Substitutions in a minibinder against PapX

The target is the HTH-type transcriptional regulator PapX from Escherichia coli.

Target sequence: MNNTDLLEKIIRHQQNKDPAYPFREHLLMQLCIRVNKKIQNSTSEFFGAYGINHSVYMVLAILSMEEQHCLSPSEISQKLQFTRTNITRITDFLEKAGYIKRTDSREDRRTKKISLTSEGMFFIQRLTLAQNTYLKELWSNLTCDECEMFEVISKKLLAHFSDI

Starting binder sequence: NDDDDDDLNFTDEEEDALEQIFDDYVAAEERGDIAEARRLLDEFNASGYAGPFMMSQLYAQLAQ

Co-folded model of the target and the binder:
Amino acid sequence: MNNTDLLEKIIRHQQNKDPAYPFREHLLMQLCIRVNKKIQNSTSEFFGAYGINHSVYMVLAILSMEEQHCLSPSEISQKLQFTRTNITRITDFLEKAGYIKRTDSREDRRTKKISLTSEGMFFIQRLTLAQNTYLKELWSNLTCDECEMFEVISKKLLAHFSDI
Amino acid sequence: NDDDDDDLNFTDEEEDALEQIFDDYVAAEERGDIAEARRLLDEFNASGYAGPFMMSQLYAQLAQ
Repeated sequence: MNNTDLLEKIIRHQQNKDPAYPFREHLLMQLCIRVNKKIQNSTSEFFGAYGINHSVYMVLAILSMEEQHCLSPSEISQKLQFTRTNITRITDFLEKAGYIKRTDSREDRRTKKISLTSEGMFFIQRLTLAQNTYLKELWSNLTCDECEMFEVISKKLLAHFSDI
Repeated sequence: NDDDDDDLNFTDEEEDALEQIFDDYVAAEERGDIAEARRLLDEFNASGYAGPFMMSQLYAQLAQ
């Protein structure tokens, strides 16, 4: 049935005590928080089944999109807005997993380039296909009209909340 | 990464149990059993279901 029954019960209890209690506004806030958390948990579970997390996926993805599948740690840090500490931790993990390798730059010996291995490329290609299927399933409970409305509403909210 | 602090993913069974605790709280409050009502709110709060803002409102109403 409705997975929000307890949440609505709590909010209605507050409204019963105070008729001015803004029921809809509280419900909307809690729904947004819970939907976002559910999406985050679902996404974490999806990547977890592949032995990675979202941050690790993002590094693999940008490497796969580069023409030479190769970036320095500072380029990765800049593109993803990750700290160099995070990049080191992620690339250490990926190297141990066999998905990347580090090579010296011929032009700057102190700069290591990060590149995908054959196994890394195969892994990200397989994962990308699986992710497309996962994303279709994630939204599959919504009709086309509901998806369009959700997009419109979400863009309105983002525009309203920005810069203030 | 501190994902555990924001986990609101409850099973249907867990939510049913929490709903029972909340129903028991409301009943205790309505009969004026403030000590029991507070104990039940403490139990409900431990789950993290409602979050700190909603819980503070519930505690404030009980203190009245």

All structures and binding effects here are model predictions, and experiments might show otherwise.

1. Each candidate is compared with the template, the best design so far, initially the starting binder. Q61, in binder helix 3, rests against PapX K17. Does Q61->G sacrifice binding strength? No, predicted strength improves slightly, and this becomes the template. The backbones of G61 and Q57 now hydrogen-bond to PapX K17 and Q14 respectively, so removing the side chain may let the main chain approach.

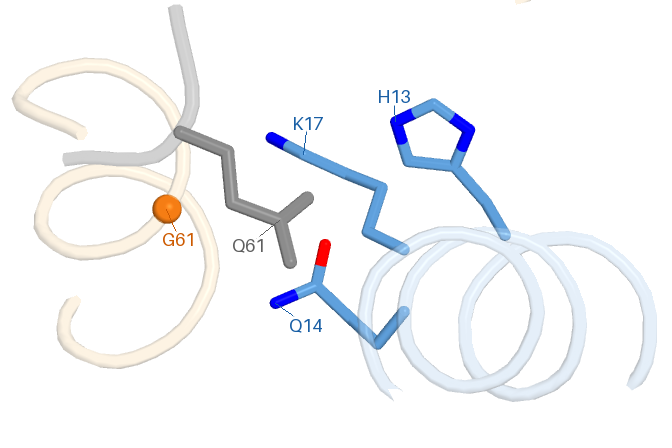
Q61->G beside PapX H13, Q14 and K17, with the old side chain in gray, the new residue in orange and target residues in blue. Throughout, dashed lines are the polar contacts of just the one model drawn; some don't hold up in repeat predictions, and the text doesn't count them.

2. Binder Y49 lies against PapX L6, I10 and R34, A50 grazes Q30 and R34, and M54 meets L7, I10, I11 and Q30. Does Y49->W + A50->W + M54->N make a better binder? No, it is predicted to be about the same, and the template stays. W50 takes over the target residues that N54 abandons, so gain and loss may cancel.

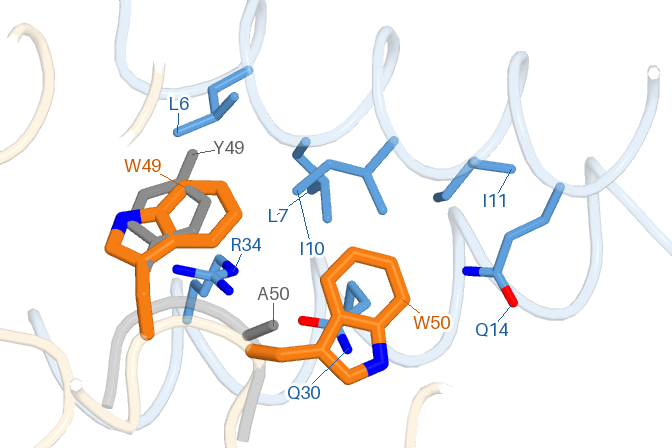
Y49->W + A50->W with PapX L6, L7, I10, I11, Q30 and R34.

3. L58, in binder helix 3, touches PapX I10 and Q14. Is L58->I harmful or helpful? Neither, according to the prediction, so L58 stays. Isoleucine keeps only the Q14 contact, suggesting that this position need not reach I10.

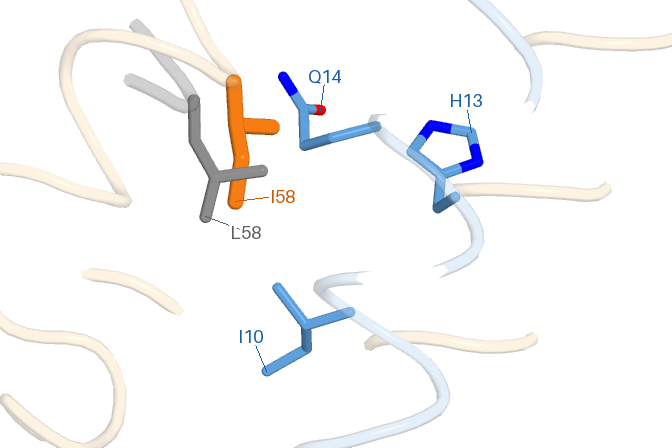
L58->I with PapX I10, H13 and Q14.

4. Binder E15 grazes PapX N3 and L6, Y49 hydrogen-bonds to the target's L7 backbone, and the Q57 backbone bonds to Q14. Is E15->Y + Y49->F + Q57->F affinity-enhancing, affinity-reducing or neutral? Affinity-reducing in the model, and it is dropped. No reliable bound structure emerges, so contacts cannot explain the loss.

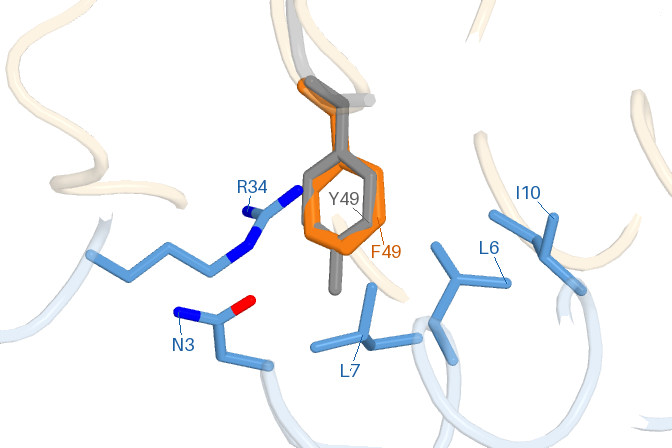
Y49->F with PapX N3, L6, L7, I10 and R34.

5. F22, in binder helix 1, sits among PapX L6, K9, I10 and H13. Does F22->Y help, hurt or do neither? It slightly hurts predicted binding, and F22 stays. The binder's placement is uncertain, but a hydroxyl may be awkward to bury against this largely nonpolar patch.

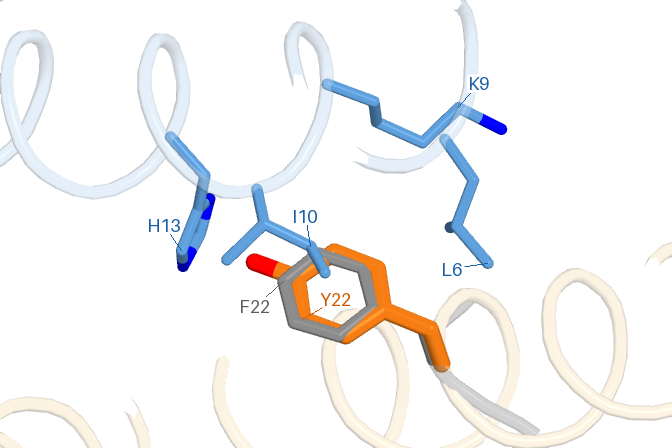
F22->Y with PapX L6, K9, I10 and H13.

6. Binder E15, Y49 and Q57 still lie by PapX N3, L7 and Q14 respectively. Does E15->Y + Y49->F + Q57->E sacrifice binding strength? No, computed strength improves slightly, giving a new template. Y15 covers PapX M1, N2 and N3, F49 nestles against N3, L6, L7 and I10, and E57 hydrogen-bonds to Y21. Only position 57 differs from candidate 4, so glutamate outperforms phenylalanine here, probably because it can accept a hydrogen bond from the target's tyrosine.

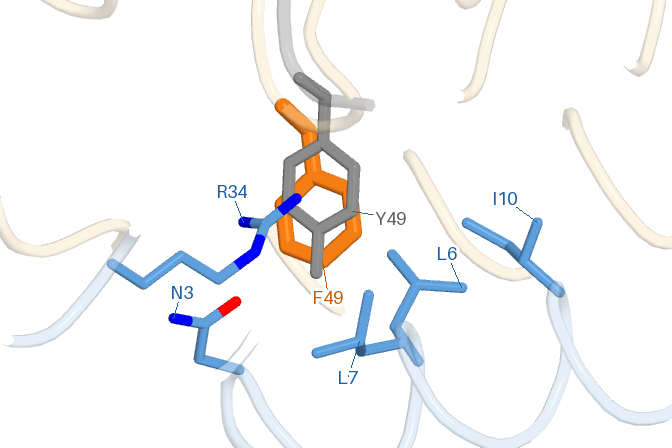
Y49->F among PapX N3, L6, L7, I10 and R34.

7. Binder Y15 covers the PapX N-terminus, M54 meets L7, I10 and Q30, and E57 bonds to Y21. Does Y15->E + M54->L + E57->Q make a better binder? No, the prediction hardly changes, and the template stands. E15 keeps only PapX N3, L54 meets I11 and Q30, and Q57 hydrogen-bonds to Q14, Y21 and H26. The added bonds may offset the lost packing.

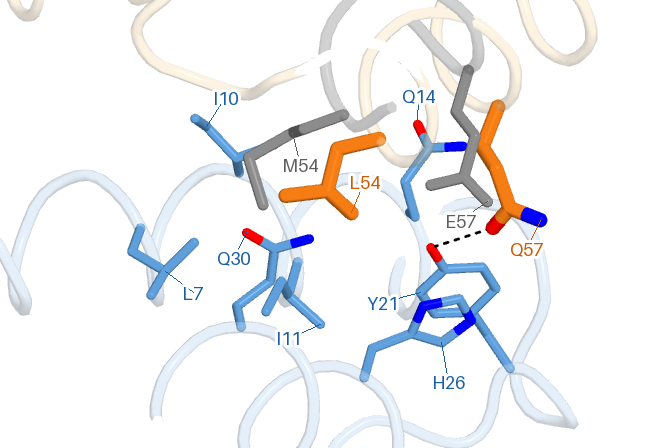
M54->L + E57->Q with PapX L7, I10, I11, Y21, H26 and Q30.

8. Binder Y25 hydrogen-bonds to PapX H13, A50 skims Q30 and R34, and M54 touches L7, I10 and Q30. Is Y25->F + A50->F + M54->F harmful or helpful? Apparently neither for predicted binding, so it is not kept. F50 reaches PapX L7, I10 and Q30, and F54 meets I10, I11 and H26, while F25 nearly leaves H13. Extra nonpolar packing may merely repay that loss.

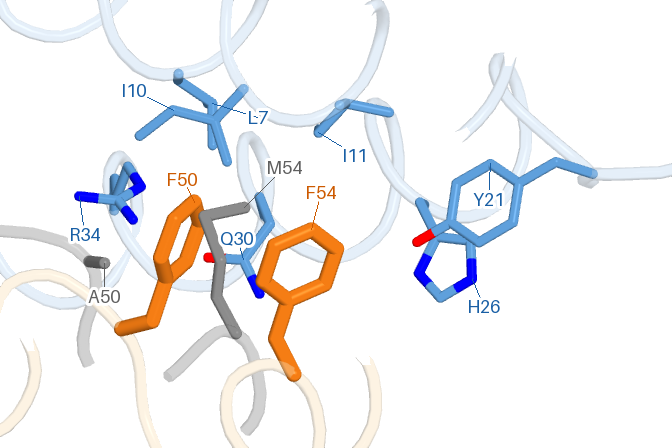
A50->F + M54->F with PapX L7, I10, I11, H26 and Q30.

9. Binder D7 has no lasting target contact, A50 skims PapX Q30 and R34, and the G61 backbone bonds to K17. How should D7->N + A50->L + G61->P be classified? As affinity-enhancing in the model, and it becomes the template. L50 reaches from its loop to PapX I10, while N7 stays free and P61 only brushes K17. Leucine against isoleucine is a plausible hydrophobic gain, though no substitution is isolated.

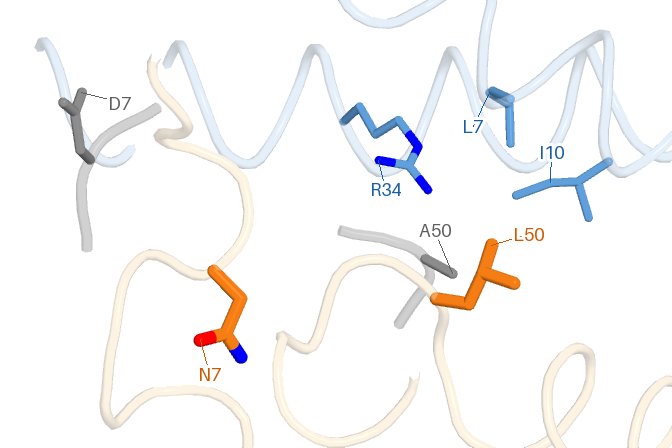
D7->N + A50->L with PapX L7, I10 and R34.

10. Binder D12 grazes PapX M1, F22 lies against K9, I10 and H13, and E57 bonds to Y21. Does D12->R + F22->L + E57->W help, hurt or do neither? It greatly hurts predicted binding and is discarded. The model cannot place the binder reliably. Losing the ring at 22 and putting an aromatic at 57, as in candidate 4, are both suspects.

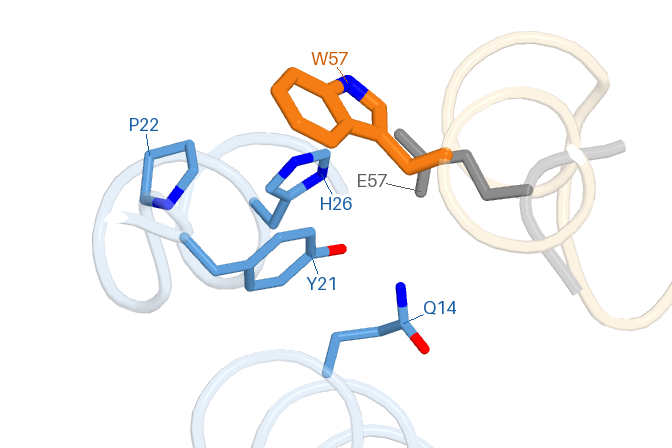
E57->W with PapX Q14, Y21, P22 and H26.

11. D6, in the binder's opening loop, brushes PapX N41, and D12, in helix 1, brushes M1. Does D6->L + D12->E sacrifice binding strength? No, predicted strength improves, and both join the template. Binder L6 lightly touches PapX I33, R34 and K37, and E12 still only grazes M1. The benefit may be indirect, since binder D3, L8 and M54 gain packing against PapX I33, K38 and L7 respectively.

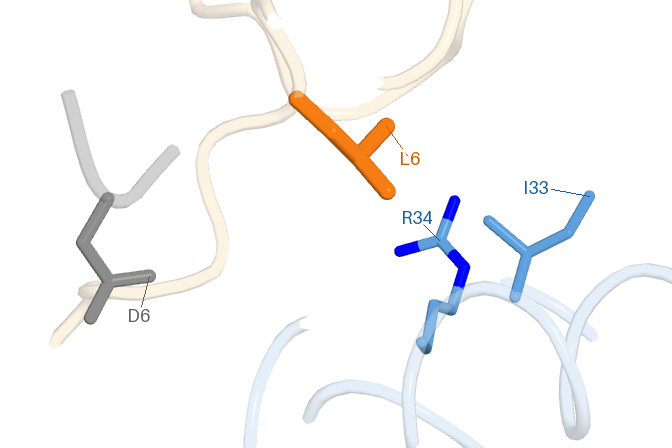
D6->L near PapX I33 and R34, with the old binder overlaid on the new pose.

12. Binder D3 rests on PapX I33, and F22 on K9, I10 and H13. Does D3->W + F22->N make a better binder? No, a far worse one is predicted, with no dependable bound structure, and the template stays. Small, polar asparagine probably cannot replace the ring's packing. Every replacement of F22 so far accompanies a loss, although W3 may contribute here.

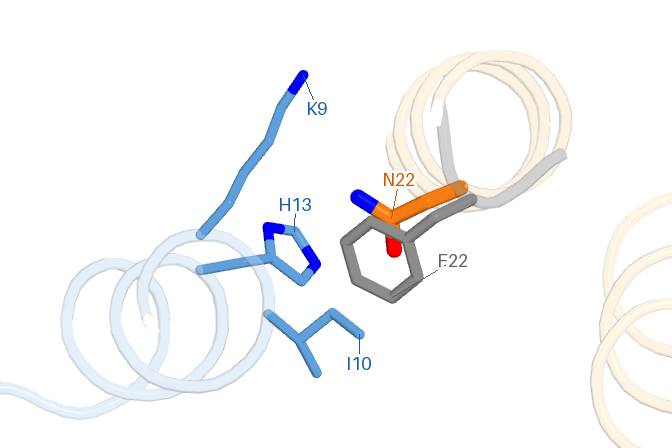
F22->N with PapX K9, I10 and H13.

13. Binder E12 grazes PapX M1, D16 hydrogen-bonds to the M1 backbone, and F49 contacts N3, L6, L7 and I10. Is E12->Y + D16->F + F49->I harmful or helpful? Harmful, the model suggests, so it is dropped. Y12 settles against PapX M1, but F16 loses the hydrogen bond, and I49 packs only against L6 while keeping its backbone bond to R34. Either loss could be responsible.

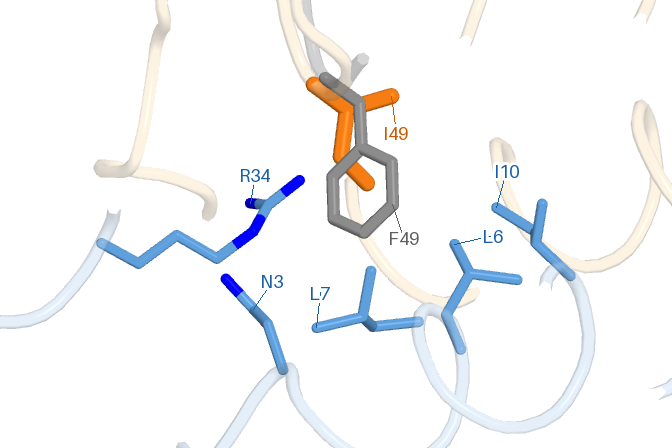
F49->I with PapX N3, L6, L7, I10 and R34.

14. Binder L8 lies along PapX R34, K37 and K38, E12 grazes M1, and M55 has no lasting target contact. Is L8->F + E12->D + M55->F affinity-enhancing, affinity-reducing or neutral? Strongly affinity-reducing by prediction, and the template stands. The substituted positions keep their contacts, leaving the drop largely unexplained. Binder M54 does lose PapX L7 and Q30, perhaps disturbed by its bulkier neighbor.

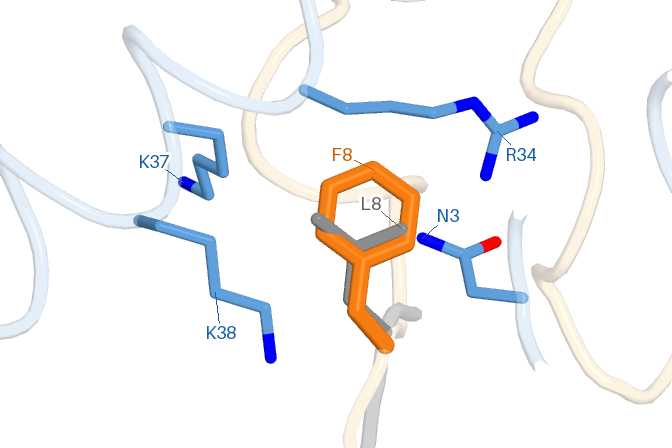
L8->F with PapX N3, R34, K37 and K38.

15. V26, in binder helix 1, touches PapX H13. Does V26->D help, hurt or do neither? It is computed to be neutral, and V26 stays. Aspartate also rests against H13, whose polar ring seems to accept either neighbor.

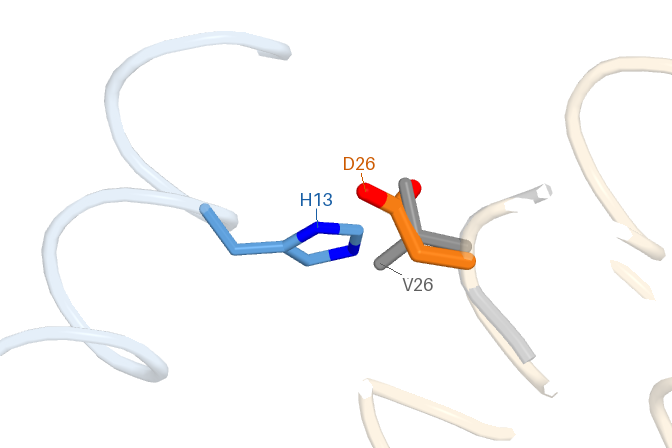
V26->D with PapX H13.

16. Binder D3 touches PapX I33, while E19 and E29 form salt bridges with K9 and K17 respectively. Does D3->Q + E19->L + E29->D sacrifice binding strength? Yes, predicted strength falls, and the candidate is dropped. Q3 and D29 keep their partners, but L19 trades PapX M1 and K9 for L6. The lost salt bridge is a likely cause, though it is not tested alone.

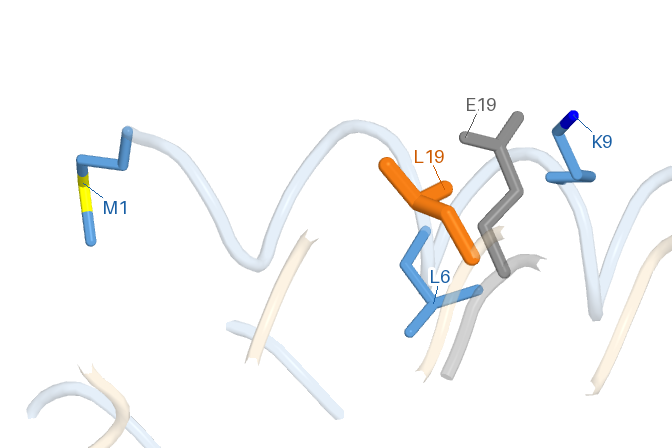
E19->L with PapX M1, L6 and K9.

The best design is candidate 11, which carries D6->L + D7->N + D12->E + E15->Y + Y49->F + A50->L + Q57->E + Q61->P. It is predicted to bind far better than the start, with moderate confidence in its modelled interface.

Final sequence: NDDDDLNLNFTEEEYDALEQIFDDYVAAEERGDIAEARRLLDEFNASGFLGPFMMSELYAPLAQ

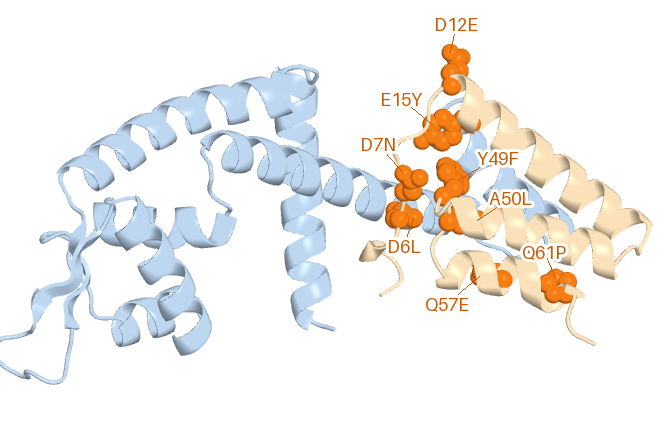
The final complex, with PapX pale blue, the binder pale orange and side chains that differ from the start as orange spheres.

The predictions favor a nonpolar surface over PapX L6, L7 and I10, supplied by binder L18, F22, F44, F49, L50, M54 and L58. Phenylalanine fares best at 22, position 49 appears to prefer an aromatic ring, and 58 accepts leucine or isoleucine. Around this core, the favored design has acidic residues at 19 and 23 for PapX K9 and at 29 for K17, plus a hydrogen-bonding side chain at 57 for Y21. Binder Y15 and D16 hold the target's N-terminus, and L8 lies along PapX R34, K37 and K38.

The predictions argue against replacing F22. They also disfavor aromatics at 57, isoleucine at 49, nonpolar residues at 16 or 19, and phenylalanines at 8 and 55, although those warnings come from candidates with several substitutions at once.